# Mutating an antibody against a Eucalyptus helical protein

The target is a Eucalyptus bifunctional inhibitor/plant lipid transfer protein/seed storage helical domain-containing protein: MTRKGPSPLVTSLLVTALILSSQLAPRVEAVCDASRLLPCLPAFGSPYVQPTAECCGRLKEQQPCLCDFMKDPRYRKYVDSPRAKEILQTCQIPYPRC

The starting binder is an antibody Fv: VH: EVQLQQSGPELVKPGASVKMSCKASGYTFTFLIFHWNKQSHGKSLEWIGYIIPYYGQTGYNHKFKGKATLTVDKSSSTAYMDVRTLTSEDSAVYYCGRWDIFGIEYWGQGTTLTVSS VL: DVLMTQTPLSLPVSLGDQASISCRSSQTLLNKYGNNYLEWYLQKPGQSPKLLIYKASNRVSGVPDRFSGSGSGTDFTLKISRVEAEDLGVYYCFQSLHLQFTFGGGTKLEIK

In silico complex, binder last:
């Protein structure tokens, strides 16, 4: 009488705890944040200012978000601009299809 | 809400130097492009040069190389222009301007420089 | 250096008139991506300049739709469909493609 398999309650609590733990566990998600692109701001304004490696890295980081920025009136003038196409080309980043 | 506050009028003698300032308010001073322009009385605007605090980059009109020096103080959000070896031809209103991606959208009120002849 | 020539130097008008200001550059302002780096500024008496038009034809937010920019390459025009008193002052074109950036000589819009 010392054999201890998991009871239905213990099994149910463990499954619930795993589900809650997975829902409560921190998740690494891409965070869309246009302020991360501030190092690119000088390059947007002038053809004589080339994007730096930092700027290009920030654009690659935010690449999944570019379509969202193009739809946002606060950021559209930067991302949906002729100069933005030039900068993305220099950084070897495909222009987003939205 | 974005303002560029320039230093007050200057009256100086020929041969002296002057350093004028342009204090920016608002966020992001380090990432901006600052332009300086000259306007002699009754004349057109002349472009002097630009400075980019973040990149440490400047560009000058050939006419003003060696005459004007553009600097910044990031801690005070202030751009400066030093004009040396003053003559009466340097008497003008000097504007600082902040470039957004479209052009010089924000202009200071101007600093009047008078070089007494 | 890029020479920017504005005509006329003075443009007397009556309120409600159409006004047309020309700017010609000695070099093309059209870059390899098809964008014209030409701006229009207005300086009212006793004031700092104000940006009206960028990339030849785009109005800055808050600029009335009676202002329109056109042209490409070396020839550009600013039109005001109905001049109002607040439109008076000196208009400058500015090229921002070729370093040493240059202004035009200005066009004074004034009441005749």
């Amino acid at each position: 009488m010392t054999r201890k398999g998991p009871s239905p309650l213990v099994t149910s609590l463990l499954v619930t705890a795993l589900i809650l733990s997975s829902q409560l566990a921190p998740r690494v998600e891409a965070v869309c944040d246009a302020s991360r692109l501030l190092p690119c701001l000088p390059a947007f304004g002038s053809p004589y200012v080339q994007p730096t490696a930092e700027c290009c890295g920030r654009l690659k980081e935010q690449q999944p978000c570019l379509c969202d920025f193009m739809k946002d009136p606060r950021y559209r003038k930067y991302v949906d601009s002729p100069r933005a196409k030039e900068i993305l080309q220099t950084c070897q980043i495909p222009y987003p299809r939205c | 809400e974005v303002q560029l506050q320039q230093s007050g009028p200057e009256l100086v003698k020929p041969g002296a130097s002057v350093k004028m300032s342009c204090k920016a308010s608002g966020y992001t001073f380090t990432f901006l492009i600052f332009h300086w322009n000259k306007q002699s009385h009754g004349k057109s605007l002349e472009w002097i040069g630009y400075i980019i605090p973040y990149y440490g980059q400047t560009g000058y009109n050939h006419k003003f190389k060696g005459k004007a020096t553009l600097t910044v103080d990031k801690s005070s959000s202030t751009a400066y222009m030093d004009v040396r070896t003053l003559t009466s031809e340097d008497s003008a209103v000097y504007y600082c301007g902040r470039w957004d991606i479209f052009g010089i959208e924000y202009w200071g009120q101007g600093t009047t420089l008078t070089v007494s002849s | 250096d890029v020479l920017m020539t504005q005509t006329p130097l003075s443009l007397p008008v009556s309120l409600g008139d159409q006004a047309s200001i020309s700017c010609r550059s000695s070099q093309t302002l059209l870059n390899k991506y098809g964008n014209n780096y030409l701006e229009w500024y207005l300086q009212k008496p006793g004031q700092s300049p104000k940006l009206l038009i960028y990339k030849a034809s785009n109005r800055v937010s808050g600029v009335p739709d009676r202002f329109s920019g056109s042209g490409s390459g070396t020839d550009f025009t600013l039109k005001i469909s109905r001049v109002e008193a607040e439109d008076l002052g000196v208009y400058y074109c500015f090229q921002s493609l070729h370093l040493q950036f240059t202004f035009g000589g200005g066009t004074k819009l004034e009441i005749k």

HC and LC mark the binder's heavy and light chains, and unprefixed residues belong to the target. Numbering is sequential along each chain.

The site includes a hydrophobic helical stretch (L38, P39, L41, P42, F44, G45) and a loop carrying S46, P47, Y48, V49 and T52. Other helical residues, including E54, K77, Y78, E86 and Q89, offer polar partners. Every structure and binding effect described here is a computational prediction, not a measurement. Each round mutates the parent sequence, meaning the best design so far.

## Round 1: HC I33V + HC W99H + LC Y33F

Do these mutations make the binder stickier to the target?

Prediction: Yes, stickier in the model, and this variant becomes the parent sequence.

HC V33 still rests on P42, HC H99 keeps tryptophan's hydrogen bond to the G45 backbone, and LC F33 lies against E86 and Q89 without needing a hydroxyl. Smaller side chains do the same jobs, so the contacts do not explain the gain.

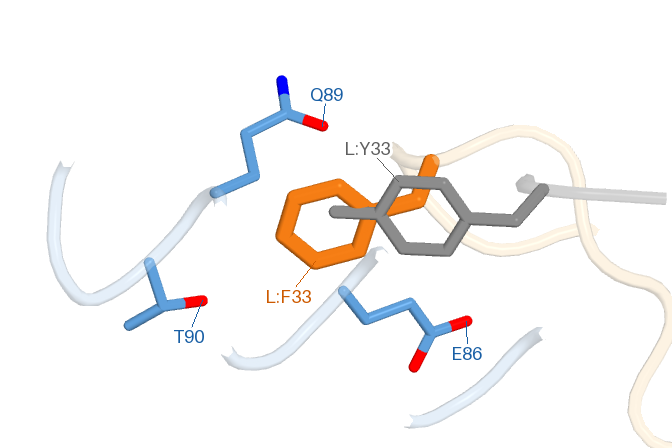
LC Y33F beside E86, Q89 and T90, with the old side chain gray, the new one orange and target residues blue. The close-ups each come from a single predicted structure, whose polar contacts are dashed; the text goes by what most predictions agree on, which may be fewer bonds.

## Round 2: HC F31G + HC I101E + LC S96I

Is this variant a poorer binder than the parent sequence?

Prediction: Yes, it is expected to be poorer.

HC F31 covers L38, P39 and L41, whereas glycine only grazes that patch. HC E101 gains a backbone hydrogen bond to G45 but gives up isoleucine's contact with F44. The lost hydrophobic packing probably outweighs the new contact between LC I96 and Y48.

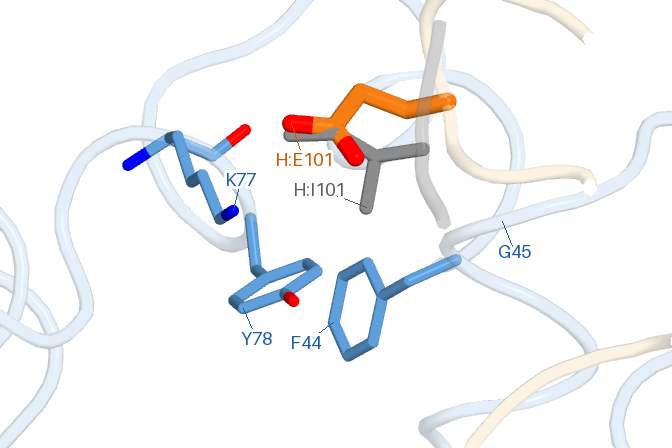
HC I101E with F44, G45, K77 and Y78.

## Round 3: HC F31G + HC I101E

In the computational model, does this pair tighten or loosen the complex?

Prediction: It loosens the modelled complex.

Both positions lose their packing, and HC Y54 loses its hydrogen bond to E54. The pair is therefore unfavorable even without LC S96I. Glutamate might seem a natural partner for K77 or R83, but it only brushes them.

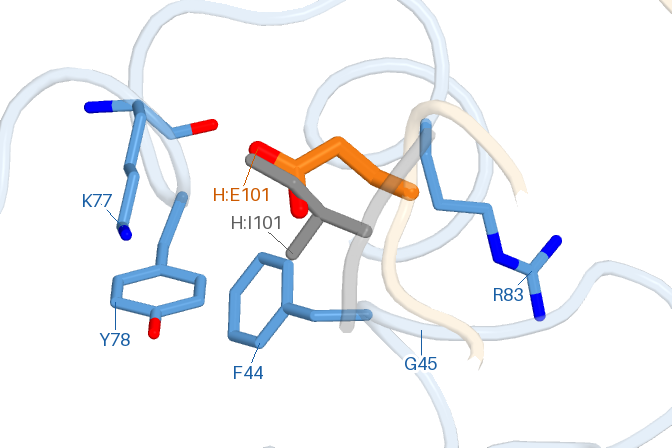
HC I101E among F44, G45, K77, Y78 and R83.

## Round 4: HC F31K + HC H99Y + LC S96Y

Do these mutations do anything to binding at all?

Prediction: Yes, they greatly weaken predicted binding.

The variant cannot be placed reliably on the target, so its contacts are unknown. Lysine plausibly suits the L38, P39 and L41 patch poorly, and the tyrosines may crowd G45 and Y48.

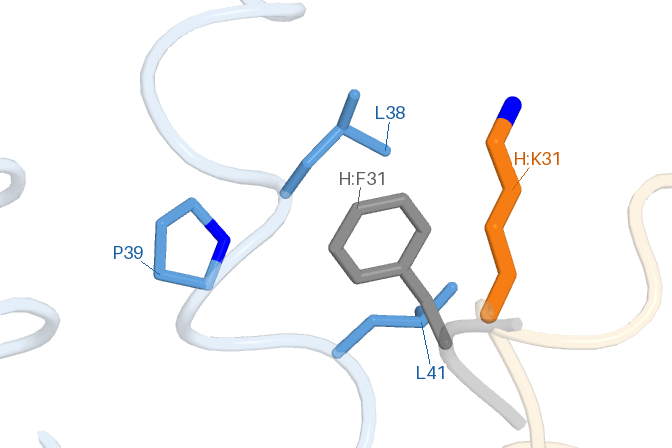
HC F31K with L38, P39 and L41.

## Round 5: HC D100N + HC F102L

Does this pair help the binder stick to the target?

Prediction: No, it is computed to be less sticky.

HC N100, like the aspartate before it, hardly reaches G45, and HC L102 loses phenylalanine's glancing contact with K77. The cost may lie with their neighbors: HC H99 stops packing against G45, and HC I101 trades K77 for R83.

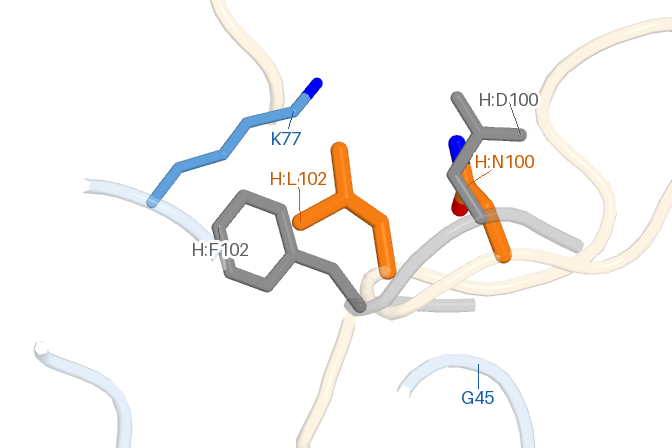
HC D100N + HC F102L with G45 and K77.

## Round 6: HC L32G + HC V33Y + HC Y54G

Does this variant bind more poorly than the parent sequence?

Prediction: Yes, it is a poorer binder in the model.

HC Y33 adds a hydrogen bond to the P42 backbone and reaches G45 and S46, while HC position 32 stays marginal. However, removing the HC Y54 side chain sacrifices both P39 packing and the E54 hydrogen bond, and HC F31 also leaves P39. Those losses may outweigh the gains.

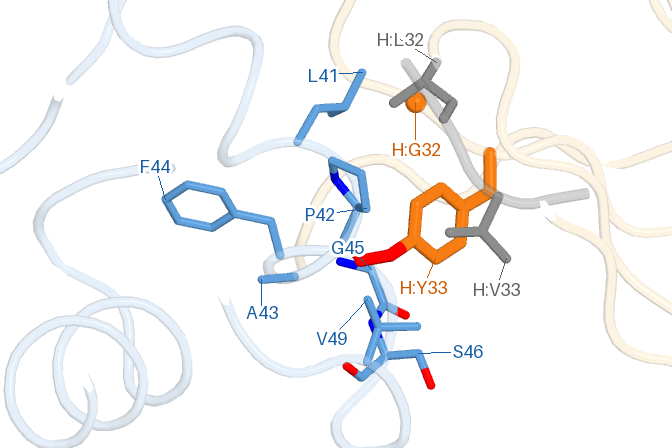
HC V33Y + HC L32G near L41, P42, G45 and S46.

## Round 7: HC L32Y + HC I101E + LC Y37W

Do these mutations tighten or loosen the modelled complex?

Prediction: They loosen it.

HC E101 bonds to the G45 backbone but abandons the packing against F44, K77 and Y78. LC W37 keeps P47 but loses tyrosine's hydrogen bond to E86, and HC Y32 merely skims K77. A carboxylate again seems a poor substitute for isoleucine, though its effect is not isolated.

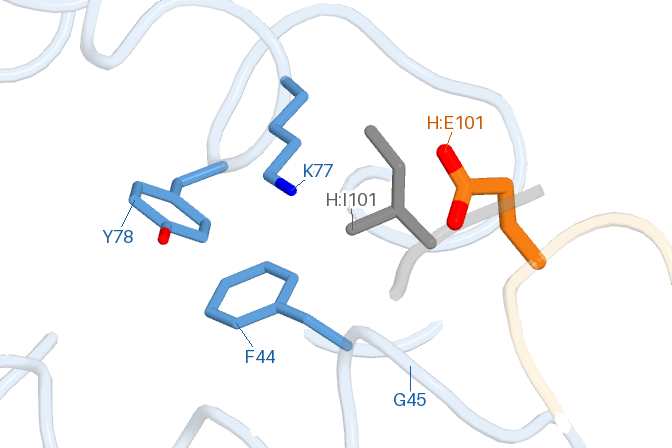
HC I101E alongside F44, G45, K77 and Y78.

## Round 8: HC V33T + HC D100N + LC F33L

Does this combination affect binding?

Prediction: Yes, it weakens computed binding.

HC T33 is about valine's size but more polar, and it loses P42. LC L33 retains E86 but no longer spans to Q89 as the aromatic ring does. HC N100 remains peripheral, so reduced packing is a plausible cause.

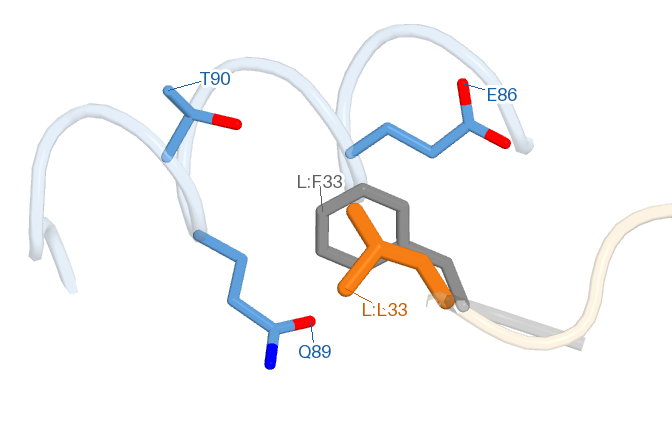
LC F33L with E86, Q89 and T90.

## Round 9: HC F31G + HC I101E + LC N31D

Is the binder stickier with these mutations?

Prediction: No, it is expected to be less sticky.

Glycine again uncovers the hydrophobic patch, while HC E101 contacts G45 and R83. LC N31 hydrogen-bonds to E86, but aspartate puts a negative charge beside that acid, probably repelling it. The binder shifts, and LC Y37 loses E86 as well.

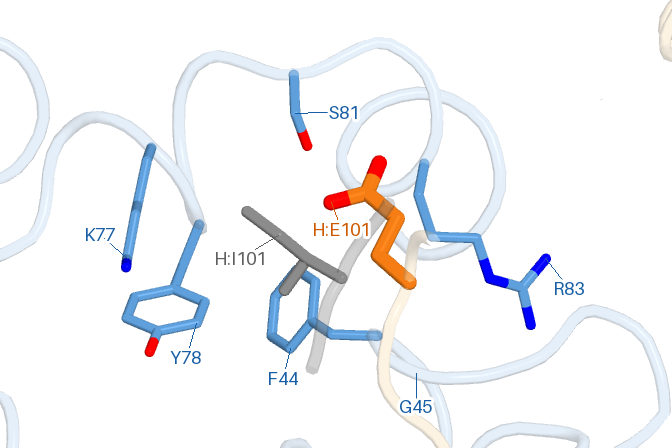
HC I101E with F44, G45, K77, Y78 and R83.

## Round 10: HC L32S + HC Y55T + LC S96A

Is this a poorer binder than the parent sequence?

Prediction: Yes, the model makes it poorer.

HC Y55 hydrogen-bonds to the P39 backbone and lies against P42 and T52. Threonine, presumably too short, keeps none of this. The other mutated positions have little contact before or after, making the tyrosine's loss the likeliest explanation.

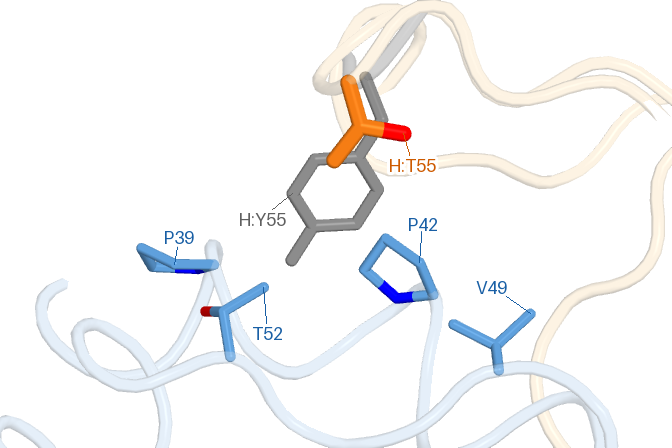
HC Y55T with P39, P42, V49 and T52.

## Round 11: HC D100N + HC F102L + HC G103D

In the model, does this set tighten or loosen the complex?

Prediction: It tightens the modelled complex and becomes the parent sequence.

Where glycine makes no lasting contact, HC D103 forms a salt bridge with K77 and a hydrogen bond to Y78. HC L102 now settles against F44 and Y78, while HC N100 stays marginal.

Round 5 differs only in lacking HC G103D, so this mutation turns a loss into a gain in this background. Unlike glutamate at HC position 101, this acid appears well placed to pair with K77.

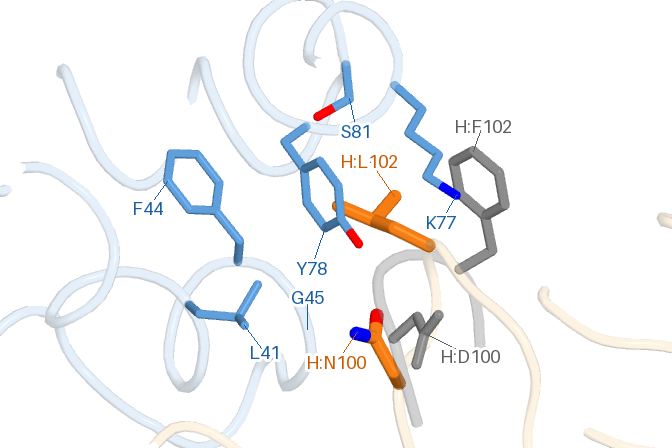
HC F102L + HC D100N near F44, G45, K77 and Y78.

## Round 12: HC F31I + HC V33M

Does this pair make any difference to binding?

Prediction: Yes, predicted binding is much weaker.

HC I31 holds L41 but loses L38 and P39. HC M33 leaves P42 for S46 while keeping Y48. The hydrogen bonds from HC H35 to Y48 and from HC Y54 to E54 also disappear. Both replacements are hydrophobic, which suggests that shape matters too.

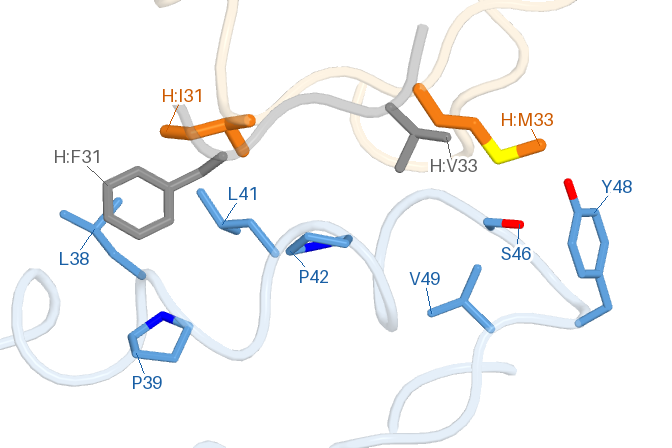
HC V33M + HC F31I with L38, P39, L41, P42, S46 and Y48.

## Round 13: HC F31L + HC V33F + LC F101Y

Do these mutations give a stickier binder?

Prediction: No, it is computed to be far less sticky.

In the parent sequence, these positions cover the hydrophobic patch, P42 and Y48. No trustworthy arrangement emerges for the variant, so crowding near P42 and Y48 by the larger side chains is only a guess.

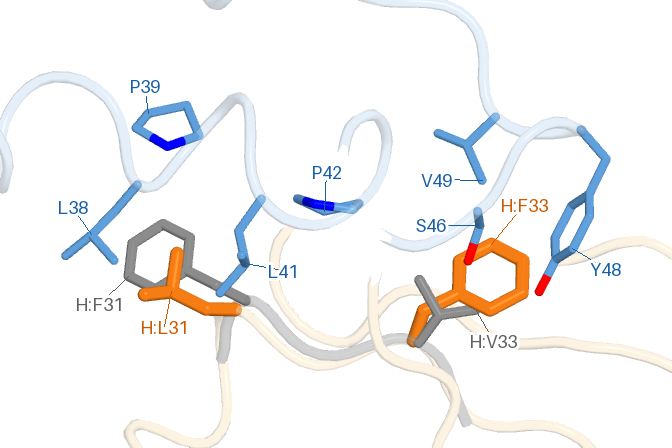
HC F31L + HC V33F, overlaid on the parent's pose, with L38, P39, L41, P42 and Y48.

## Round 14: HC N100D + LC Y37L

Is this variant a poorer binder than its parent?

Prediction: No, it is expected to bind better, and it becomes the parent sequence.

HC position 100 returns to aspartate and only grazes G45. LC L37 keeps tyrosine's contact with P47, a reasonable match of nonpolar surfaces. Elsewhere, HC I101 loses its G45 packing and LC N31 its hydrogen bond to E86, so the contacts leave the improvement unexplained.

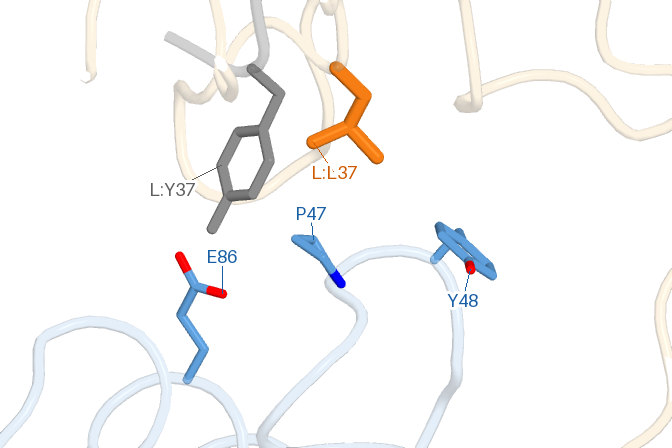
LC Y37L with P47, Y48 and E86.

## Round 15: HC G56V + HC Q57R + HC D100N

Is the modelled complex tighter or looser with these mutations?

Prediction: Neither; it is about unchanged, and the parent sequence stays.

HC position 56 remains out of contact, and HC R57 just reaches T52. HC N100 packs against G45, while LC K55 loses P47. These changes may be too peripheral to matter, or may cancel.

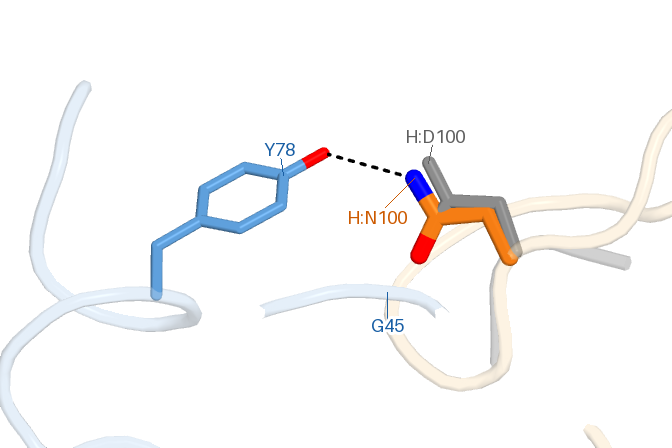
HC D100N with G45 and Y78.

## Round 16: HC F31V + HC I101P + HC L102F

Does this set change binding at all?

Prediction: Yes, it sharply weakens computed binding.

HC V31 retains only L41 from the patch. HC P101 touches G45 but loses the backbone hydrogen bond to it, perhaps because proline has no amide hydrogen, and also loses P47. HC F102 exchanges F44 for K77, and HC Y54 lets go of E54.

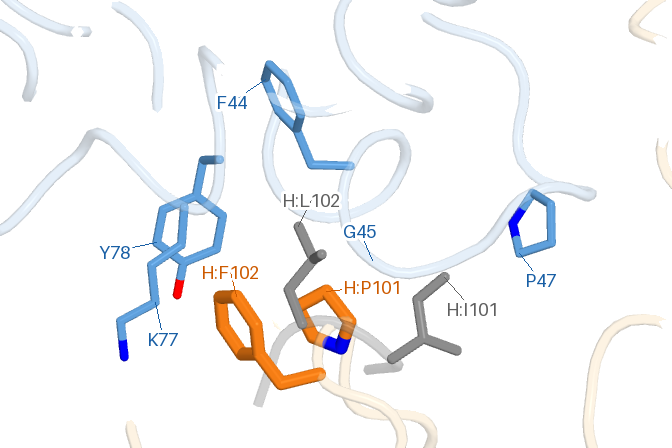
HC L102F + HC I101P with F44, G45, P47, K77 and Y78.

## The resulting design

The best design comes from round 14 and is predicted to bind far better than the start, with moderate confidence in its interface. It carries HC I33V + HC W99H + HC F102L + HC G103D + LC Y33F + LC Y37L.

Its sequence is: VH: EVQLQQSGPELVKPGASVKMSCKASGYTFTFLVFHWNKQSHGKSLEWIGYIIPYYGQTGYNHKFKGKATLTVDKSSSTAYMDVRTLTSEDSAVYYCGRHDILDIEYWGQGTTLTVSS VL: DVLMTQTPLSLPVSLGDQASISCRSSQTLLNKFGNNLLEWYLQKPGQSPKLLIYKASNRVSGVPDRFSGSGSGTDFTLKISRVEAEDLGVYYCFQSLHLQFTFGGGTKLEIK

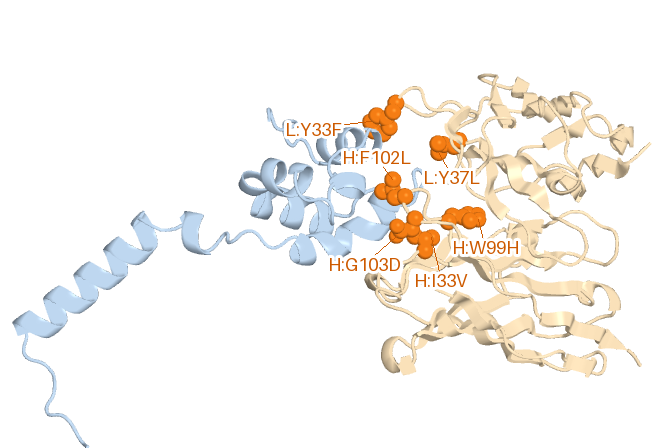
The final complex, with the target pale blue, the binder pale orange and side chains that differ from the start as orange spheres.

## What this target wants

On the hydrophobic helix, the predictions favor the broad aromatic ring of HC F31 across L38, P39 and L41, with compact, nonpolar HC V33 and HC I52 on P42. Beside them, HC Y54 and HC Y55 combine packing with hydrogen bonds to E54, T52 and the P39 backbone.

The best-isolated gain is the acid HC D103 facing K77 and Y78, next to nonpolar HC L102 on F44 and Y78. HC I101 bonds to the G45 backbone and joins LC L37 on P47. The rings of HC H35, HC Y50, HC H99 and LC F101 surround Y48, while LC F33 spans E86 and Q89.

The predictions disfavor replacing HC F31, putting bulky or polar residues at HC position 33, shortening HC Y54 or HC Y55, placing glutamate or proline at HC position 101, and bringing an acid near E86. Each of these changes appears only alongside others, so the individual warnings remain inferences.